Nanobody variants against an acetyltransferase

Target acetyltransferase: MDATVGLFPPFTSDFGRSIRFGRNVFINSGCRFQDQGGLTIGDGALIGHNTVIATLNHAMDPARRADLEPAPVVIGKDVWIGSNSTVTPGVTIGDGAVIGAGSVVTRDIPAGTAAVGSPARVVREVLPG

Starting nanobody, numbered sequentially rather than by an antibody scheme: EVQLVESGGGLVQPGGSLRLSCAASGFTFSRHFMSWVRQAPGKGLEWVANILDVGDLTDYVDSVKGRFTISRDNAKKSLYLQMNSLRAEDTAVYYCARHKGPGFRLDYRGQGTLVTVSS

In silico complex, binder last:
């Protein structure tokens, strides 16, 4: 199978150079990735239209609330993130996980599971191919 | 051996509709995510839509949202693409493709079916 790797505009990131892409990654149009806190996207990931990934938090200390703290996001191999989803800082989405369209992912998602909703919750296991 | 056989392509005027079918054999169809991909003349391969193993989740490339519907019938081992409001830019060879997992790893595709949208 020939690779069908694509990054479809419009696509924005704050720096663009801080993202580590695997092979055979597909990123649909309209995605916004904040990559300053670190972003890794594993081999074969599919990221749907208008998905936002954030990697910086404001500091927990109120006296430092204006400070931004890196919280890297890791998207595993063969992950599918449905369109119009948000991934918050510090989340790891395990290999082979599926995120339903319109979800807000605030916690790690176990490998091989499907999660949906805002906040996203695991709803079932998905079969490895 | 894995086989995927597409059908339903043809010549259609802009604004028209077509329904593509894909007959699958040689594997447990209901355990695999499936996609439609297409290749326009002189262009590379473009992902169009995907559907999870039981059909509960789908997604589409932005240019076809609201016009195309992917579906599957696991009992008939068949994948479908209903294409409405067709445009000249939808002209392509359409391929049924099997995923190796839930991500964008496609390990088999059929020979394709030609869709021509002629104004």
């Amino acid at each position: 199978m020939d690779a069908t790797v694509g990054l479809f505009p419009p696509f924005t990131s704050d720096f663009g150079r801080s993202i580590r892409f695997g092979r055979n990654v597909f990123i649909n149009s309209g995605c916004r990735f904040q990559d300053q806190g670190g972003l890794t996207i594993g081999d074969g990931a599919l990221i749907g239209h208008n998905t936002v990934i954030a990697t910086l938090n404001h500091a927990m200390d109120p006296a430092r609330r204006a400070d931004l703290e890196p919280a890297p996001v890791v998207i595993g191999k063969d992950v599918w993130i449905g369109s119009n989803s948000t991934v918050t800082p510090g989340v790891t989405i395990g290999d082979g996980a599926v995120i339903g369209a319109g979800s807000v992912v605030t916690r790690d998602i176990p490998a091989g599971t499907a999660a949906v909703g805002s906040p996203a919750r695991v709803v079932r296991e998905v079969l490895p191919g | 051996e894995v086989q995927l056989v597409e059908s339903g392509g043809g010549l259609v005027q802009p604004g028209g509709s077509l329904r593509l079918s894909c007959a699958a054999s040689g594997f447990t169809f209901s355990r695999h995510f499936m996609s439609w991909v297409r290749q326009a003349p002189g262009k590379g391969l473009e992902w169009v839509a995907n559907i999870l193993d039981v059909g509960d989740l789908t997604d589409y490339v932005d240019s076809v949202k609201g016009r195309f519907t992917i579906s599957r019938d696991n009992a008939k081992k068949s994948l479908y693409l209903q294409m409405n409001s067709l445009r000249a830019e939808d002209t392509a060879v359409y391929y049924c493709a099997r995923h190796k997992g839930p991500g964008f790893r496609l390990d088999y595709r059929g020979q394709g079916t030609l869709v021509t949208v002629s104004s």

All structures and effects on binding described here are computed predictions, not laboratory measurements.

1. The starting nanobody is the first baseline, and its CDR3 residues Asp107 and Tyr108 make no lasting target contact. True or false: the D107W/Y108F variant is predicted to bind about as well as the baseline? Result: True, and the baseline stays. Trp107 rests against target Met1 and Phe108 remains unengaged, while binder Lys65 loses its hydrogen bond to target Ser83. Gains and losses may cancel.

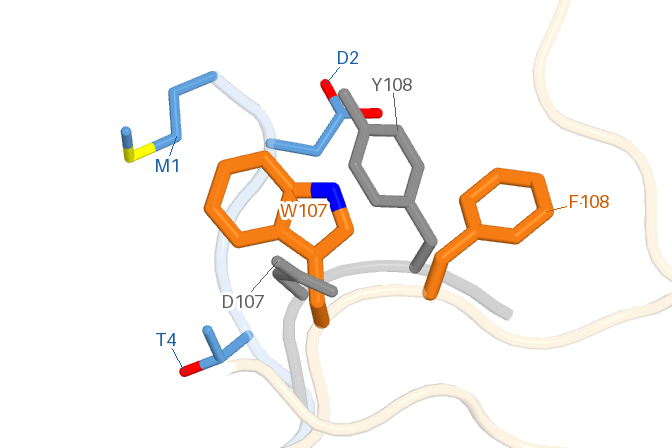
D107W/Y108F near target Met1, Asp2 and Thr4, with old side chains gray, new ones orange and target residues blue. The close-ups each come from a single predicted structure, whose polar contacts are dashed; the description keeps to bonds found in a majority of the models.

2. Asn50 in CDR2 lies against target Trp80. How would you characterise the impact of N50E on the bound state? Result: The modelled complex is greatly destabilised, and the mutation is dropped. No reliable pose emerges, but burying a charge beside the tryptophan ring may be costly.

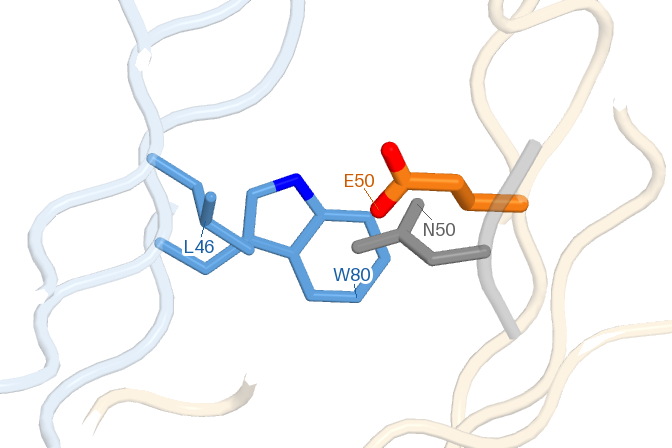
N50E with target Leu46 and Trp80.

3. Thr58 in CDR2 only grazes target Trp80. Is T58L likely to strengthen binding? Result: No, it is predicted to be neutral, and Thr58 stays. Leucine merely brushes target Ala101, suggesting that this position offers little surface for a hydrophobic side chain to cover.

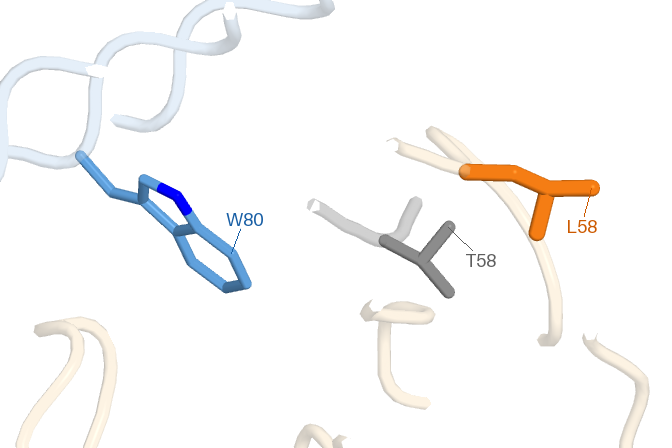
T58L beside target Trp80.

4. Phe104 in CDR3 contacts target Phe26 and Leu46 and forms a backbone hydrogen bond with target Gly44. Does F104L hurt or help binding? Result: It helps predicted binding, and this variant becomes the baseline. Leucine keeps the same contacts, so they do not explain the gain. Its branched shape may fit this hydrophobic patch more comfortably.

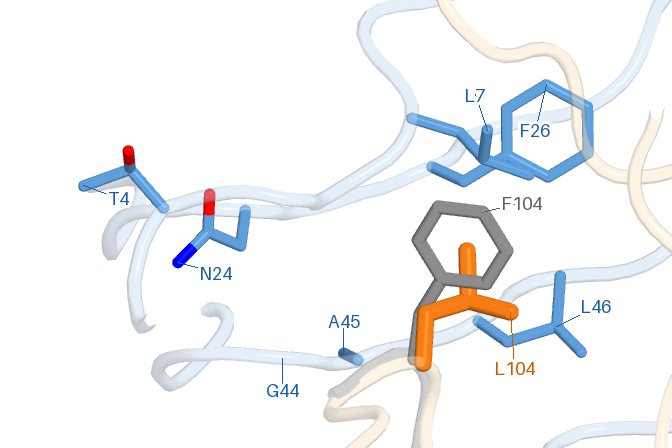
F104L among target Phe26, Gly44 and Leu46.

5. Leu106 in CDR3 has no persistent target contact. Estimate whether L106I improves, impairs or maintains binding. Result: It is predicted to maintain binding, and the baseline is unchanged. Isoleucine is equally unengaged, which probably explains why the swap matters little.

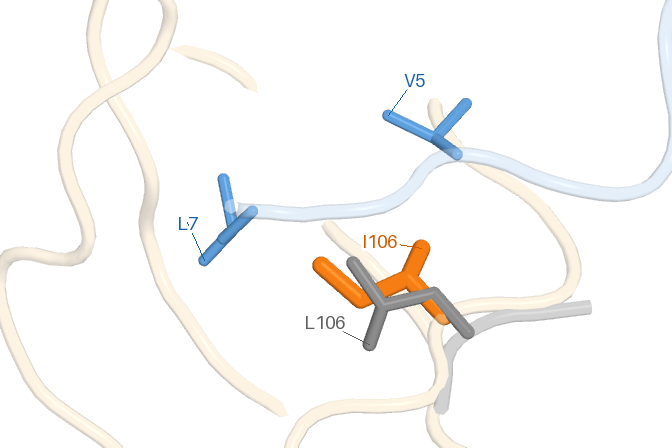
L106I with target Val5 and Leu7.

6. Leu52 in CDR2 sits against target Trp80 and Val98. Does L52E weaken or strengthen the association? Result: It strengthens the predicted association and joins the baseline. Glu52 forms a salt bridge with target Arg124, while binder Asp56 loses its own, and binder Phe33 gains contact with target Trp80. A polar residue may suit this spot near the arginine, with Phe33 supplying the packing.

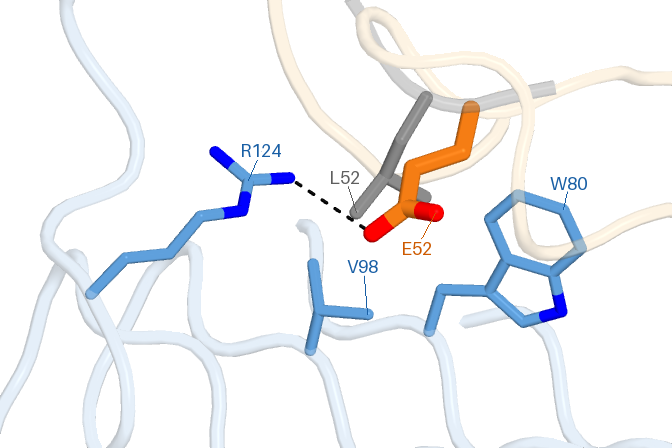
L52E with target Trp80, Val98 and Arg124.

7. Binder Leu104 contacts target Phe26 and Leu46, with a backbone hydrogen bond to Gly44. True or false: the L104W variant and the baseline are expected to bind about equally? Result: True, and leucine stays. Tryptophan keeps the backbone bond and the Phe26 contact but trades target Leu46 for Val5. Since so large a ring is tolerated, size alone is unlikely to explain round 4.

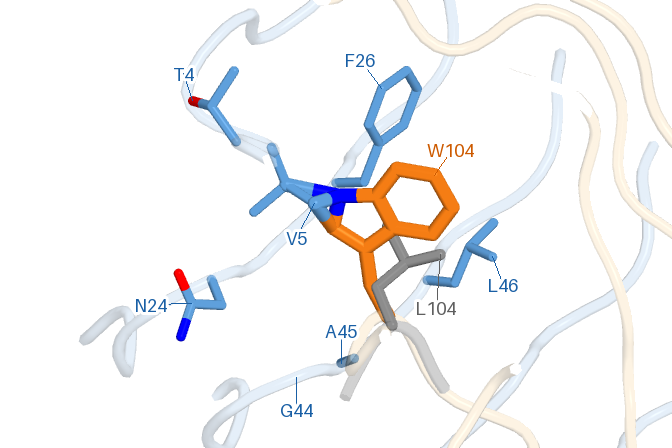
L104W among target Val5, Phe26, Gly44 and Leu46.

8. Asp59 in CDR2 hydrogen-bonds to target Asn28 and His49 and leans on Trp80. What does D59L do to the bound state? Result: It destabilises the modelled complex, so Asp59 stays. Leucine contacts target Leu46, Gly48 and Trp80, but its side chain cannot hydrogen-bond. The added packing apparently fails to repay the lost polar interactions.

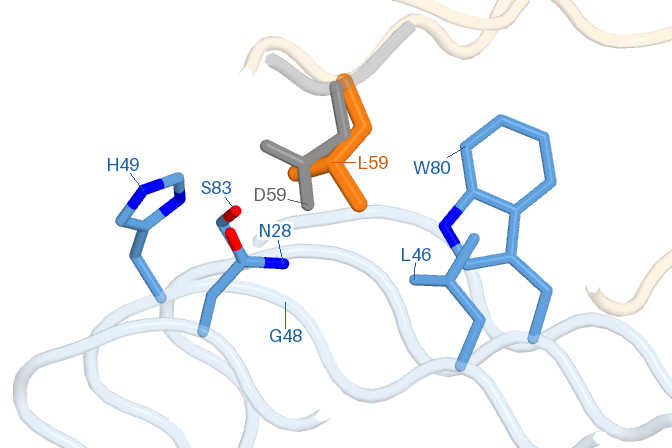
D59L with target Asn28, Leu46, Gly48, His49 and Trp80.

9. Arg105 in CDR3 lies against target Asp78 and forms a salt bridge with it. Is R105N likely to strengthen binding? Result: Yes, predicted binding improves, and the mutation enters the baseline. Asn105 only skims Asp78, so the contacts offer no clear explanation. Perhaps the bridge did not repay the cost of immobilising and desolvating a long arginine.

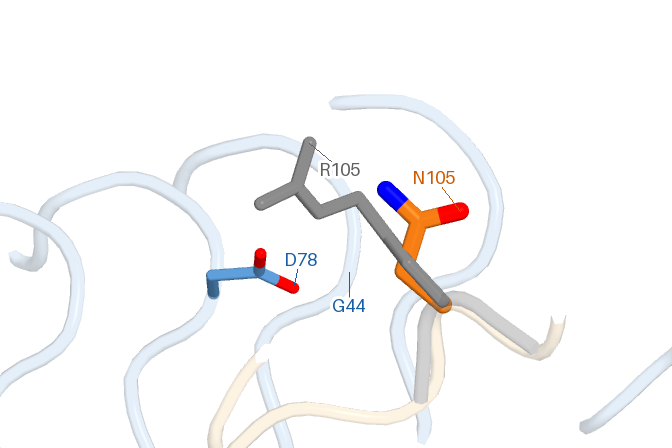
R105N near target Gly44 and Asp78.

10. Gly101 in CDR3 makes only glancing contact with target Asp78. Say whether G101D hurts or helps binding. Result: It badly hurts predicted binding, and glycine stays. The new aspartate presses against Asp78, and repulsion between the two negative charges is a likely cause, possibly along with crowding.

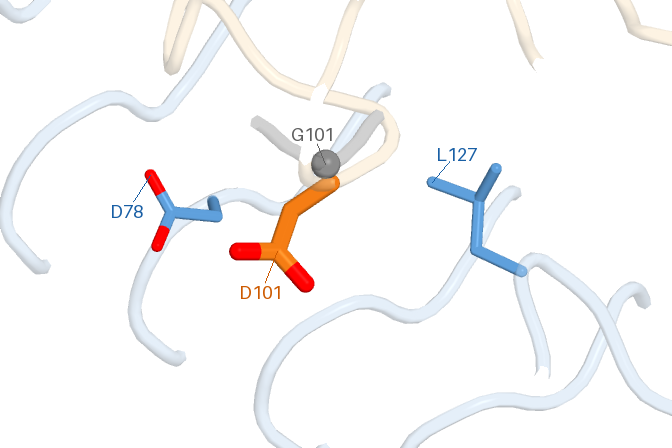
G101D with target Asp78 and Leu127.

11. Binder Glu52 forms a salt bridge with target Arg124, while binder Leu106 has no stable target partner. Estimate whether E52S/L106I improves, impairs or maintains binding. Result: It improves predicted binding, and both mutations are carried forward. Ser52 gives up the bridge and lightly touches target Trp80, while Ile106 remains unengaged. Binder Asn50 gains contact with target Leu46, and binder Leu104 with target Gly44. L106I alone is neutral in round 5, which points to serine, although that baseline differs. A small polar residue may let its neighbours settle closer.

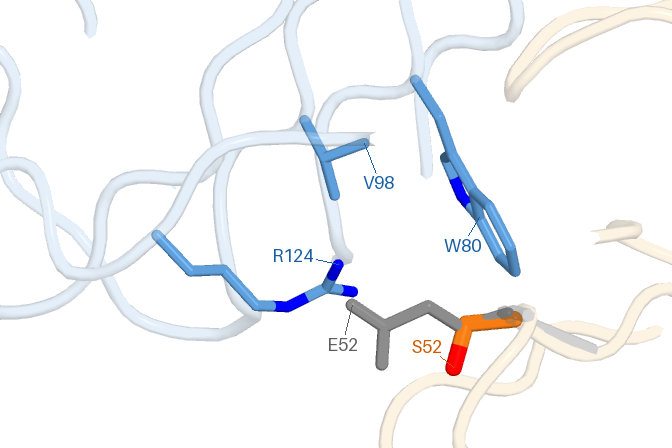
E52S with target Trp80, Val98 and Arg124.

12. Leu57 in CDR2 nestles against target Trp80, Gly82 and Ala101. Does L57I weaken or strengthen the association? Result: It greatly weakens the predicted association and is not kept. Isoleucine contacts target Trp80 and Val98, and binder Asp59 loses its hydrogen bonds to target Asn28 and His49 while gaining one to the Ser83 backbone. Branching closer to the main chain may disturb how this part of CDR2 sits.

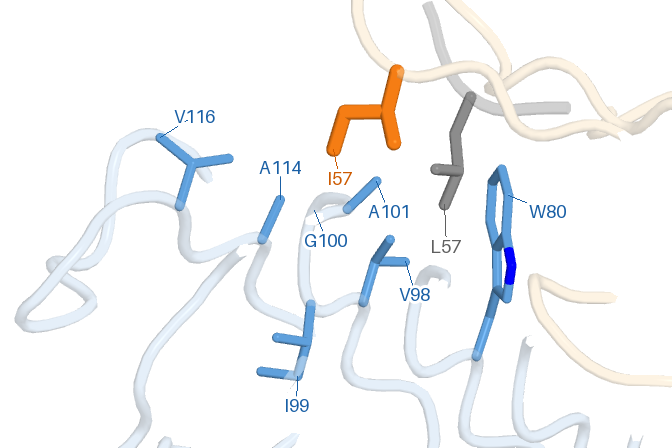
L57I among target Trp80, Val98 and Ala101.

13. In CDR2, Asp53 forms a salt bridge with target Arg124, which binder Val54 just brushes. How would you characterise the impact of D53W/V54W on the bound state? Result: The modelled complex is severely destabilised, and the baseline stands. No dependable pose is obtained. Losing the charge pair or adding two bulky rings could be responsible, and neither mutation can be singled out.

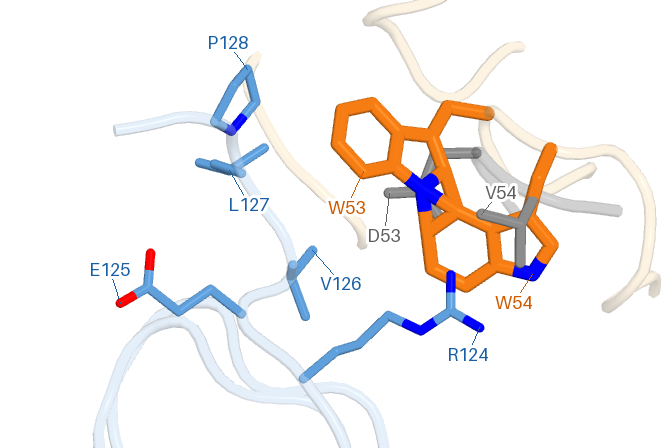
D53W/V54W near target Arg124, Glu125 and Val126.

14. Binder Ile51 in CDR2 grazes target Trp80, and binder Gly101 grazes target Asp78. Is I51V/G101R likely to strengthen binding? Result: No, predicted binding is far weaker, and neither mutation is kept. Val51 has no lasting contact, while Arg101 hydrogen-bonds to the backbone of target Leu127 and Pro128 and lies against Pro128 and Gly129. The nanobody shifts, separating its His32 from target Gly129 and its Leu57 from target Trp80. Together with round 10, this suggests little room at position 101, though I51V may contribute.

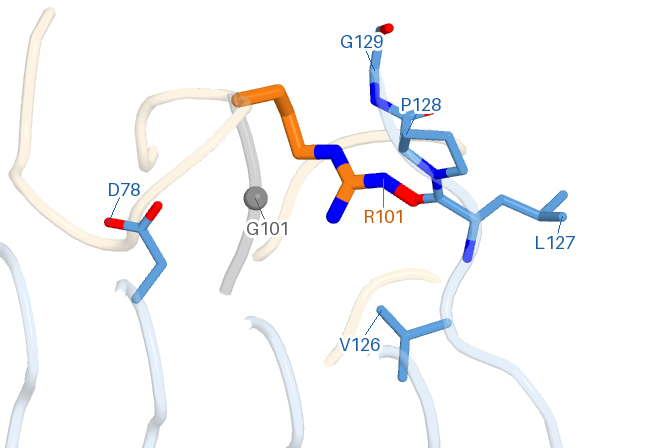
G101R with target Asp78, Leu127, Pro128 and Gly129.

15. Pro102 in CDR3 rests on target Gly96 and Val98. Say whether P102N hurts or helps binding. Result: It hurts predicted binding greatly, so proline stays. Asparagine keeps the Val98 contact and hydrogen-bonds to the Gly96 backbone, but the nanobody moves, and its Leu57 leaves target Gly82 and Ala101. Proline's rigid ring probably holds the loop in a shape that suits the wider interface.

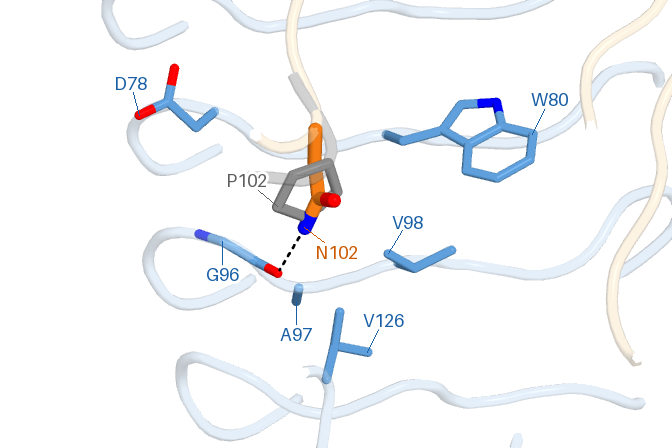
P102N near target Gly96, Ala97 and Val98.

16. Binder Asp59 hydrogen-bonds to target Asn28, His49 and Ser83 and contacts Trp80, while binder Asn105 skims target Asp78. Estimate whether D59G/N105D improves, impairs or maintains binding. Result: It impairs predicted binding, and the baseline is retained. Gly59 loses those hydrogen bonds and scarcely reaches Trp80, while Asp105 makes a backbone hydrogen bond to Asp78. The loss of Asp59 is a plausible cause given round 8, but a negative charge near Asp78 may also matter.

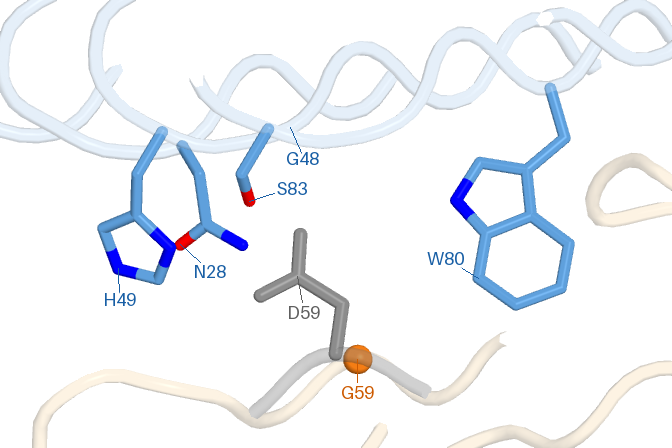
D59G with target Asn28, His49, Trp80 and Ser83.

The best design in the series is the round 11 variant, which carries L52S/F104L/R105N/L106I relative to the start. It is predicted to bind far better than the starting nanobody, and its interface is modelled with confidence.

Final sequence: EVQLVESGGGLVQPGGSLRLSCAASGFTFSRHFMSWVRQAPGKGLEWVANISDVGDLTDYVDSVKGRFTISRDNAKKSLYLQMNSLRAEDTAVYYCARHKGPGLNIDYRGQGTLVTVSS

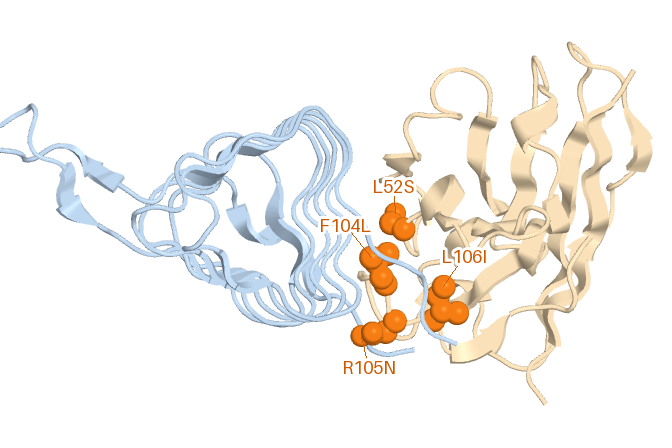
The final complex, with the target pale blue, the binder pale orange and the side chains that differ from the start as orange spheres.

The predictions favor a binder that covers two hydrophobic areas of this target. Binder Phe33, Asn50, Leu57 and Pro102 cover the area around target Trp80 and Val98, while binder Trp47 and Leu104 meet target Phe26, with Leu104 also reaching Leu46. Shape appears to matter: leucine is strongly preferred to isoleucine at binder position 57, and proline to asparagine at 102, whereas 104 accepts leucine or tryptophan.

Around these areas, the models favor aspartate at binder position 59 for hydrogen bonds to target Asn28, His49 and Ser83. They also retain a salt bridge from binder Asp53 to target Arg124, and backbone hydrogen bonds from binder Gly103 and Leu104 to target Asp78 and Gly44, respectively. Compact, uncharged polar residues fare best at binder positions 52 and 105, even though charged ones can form salt bridges there.

In the binder, the predictions argue against glutamate at 50, paired tryptophans at 53 and 54, and a charged replacement for Gly101. The hydrophobic swaps tried at 58 and 106 to 108 bring no predicted gain by themselves.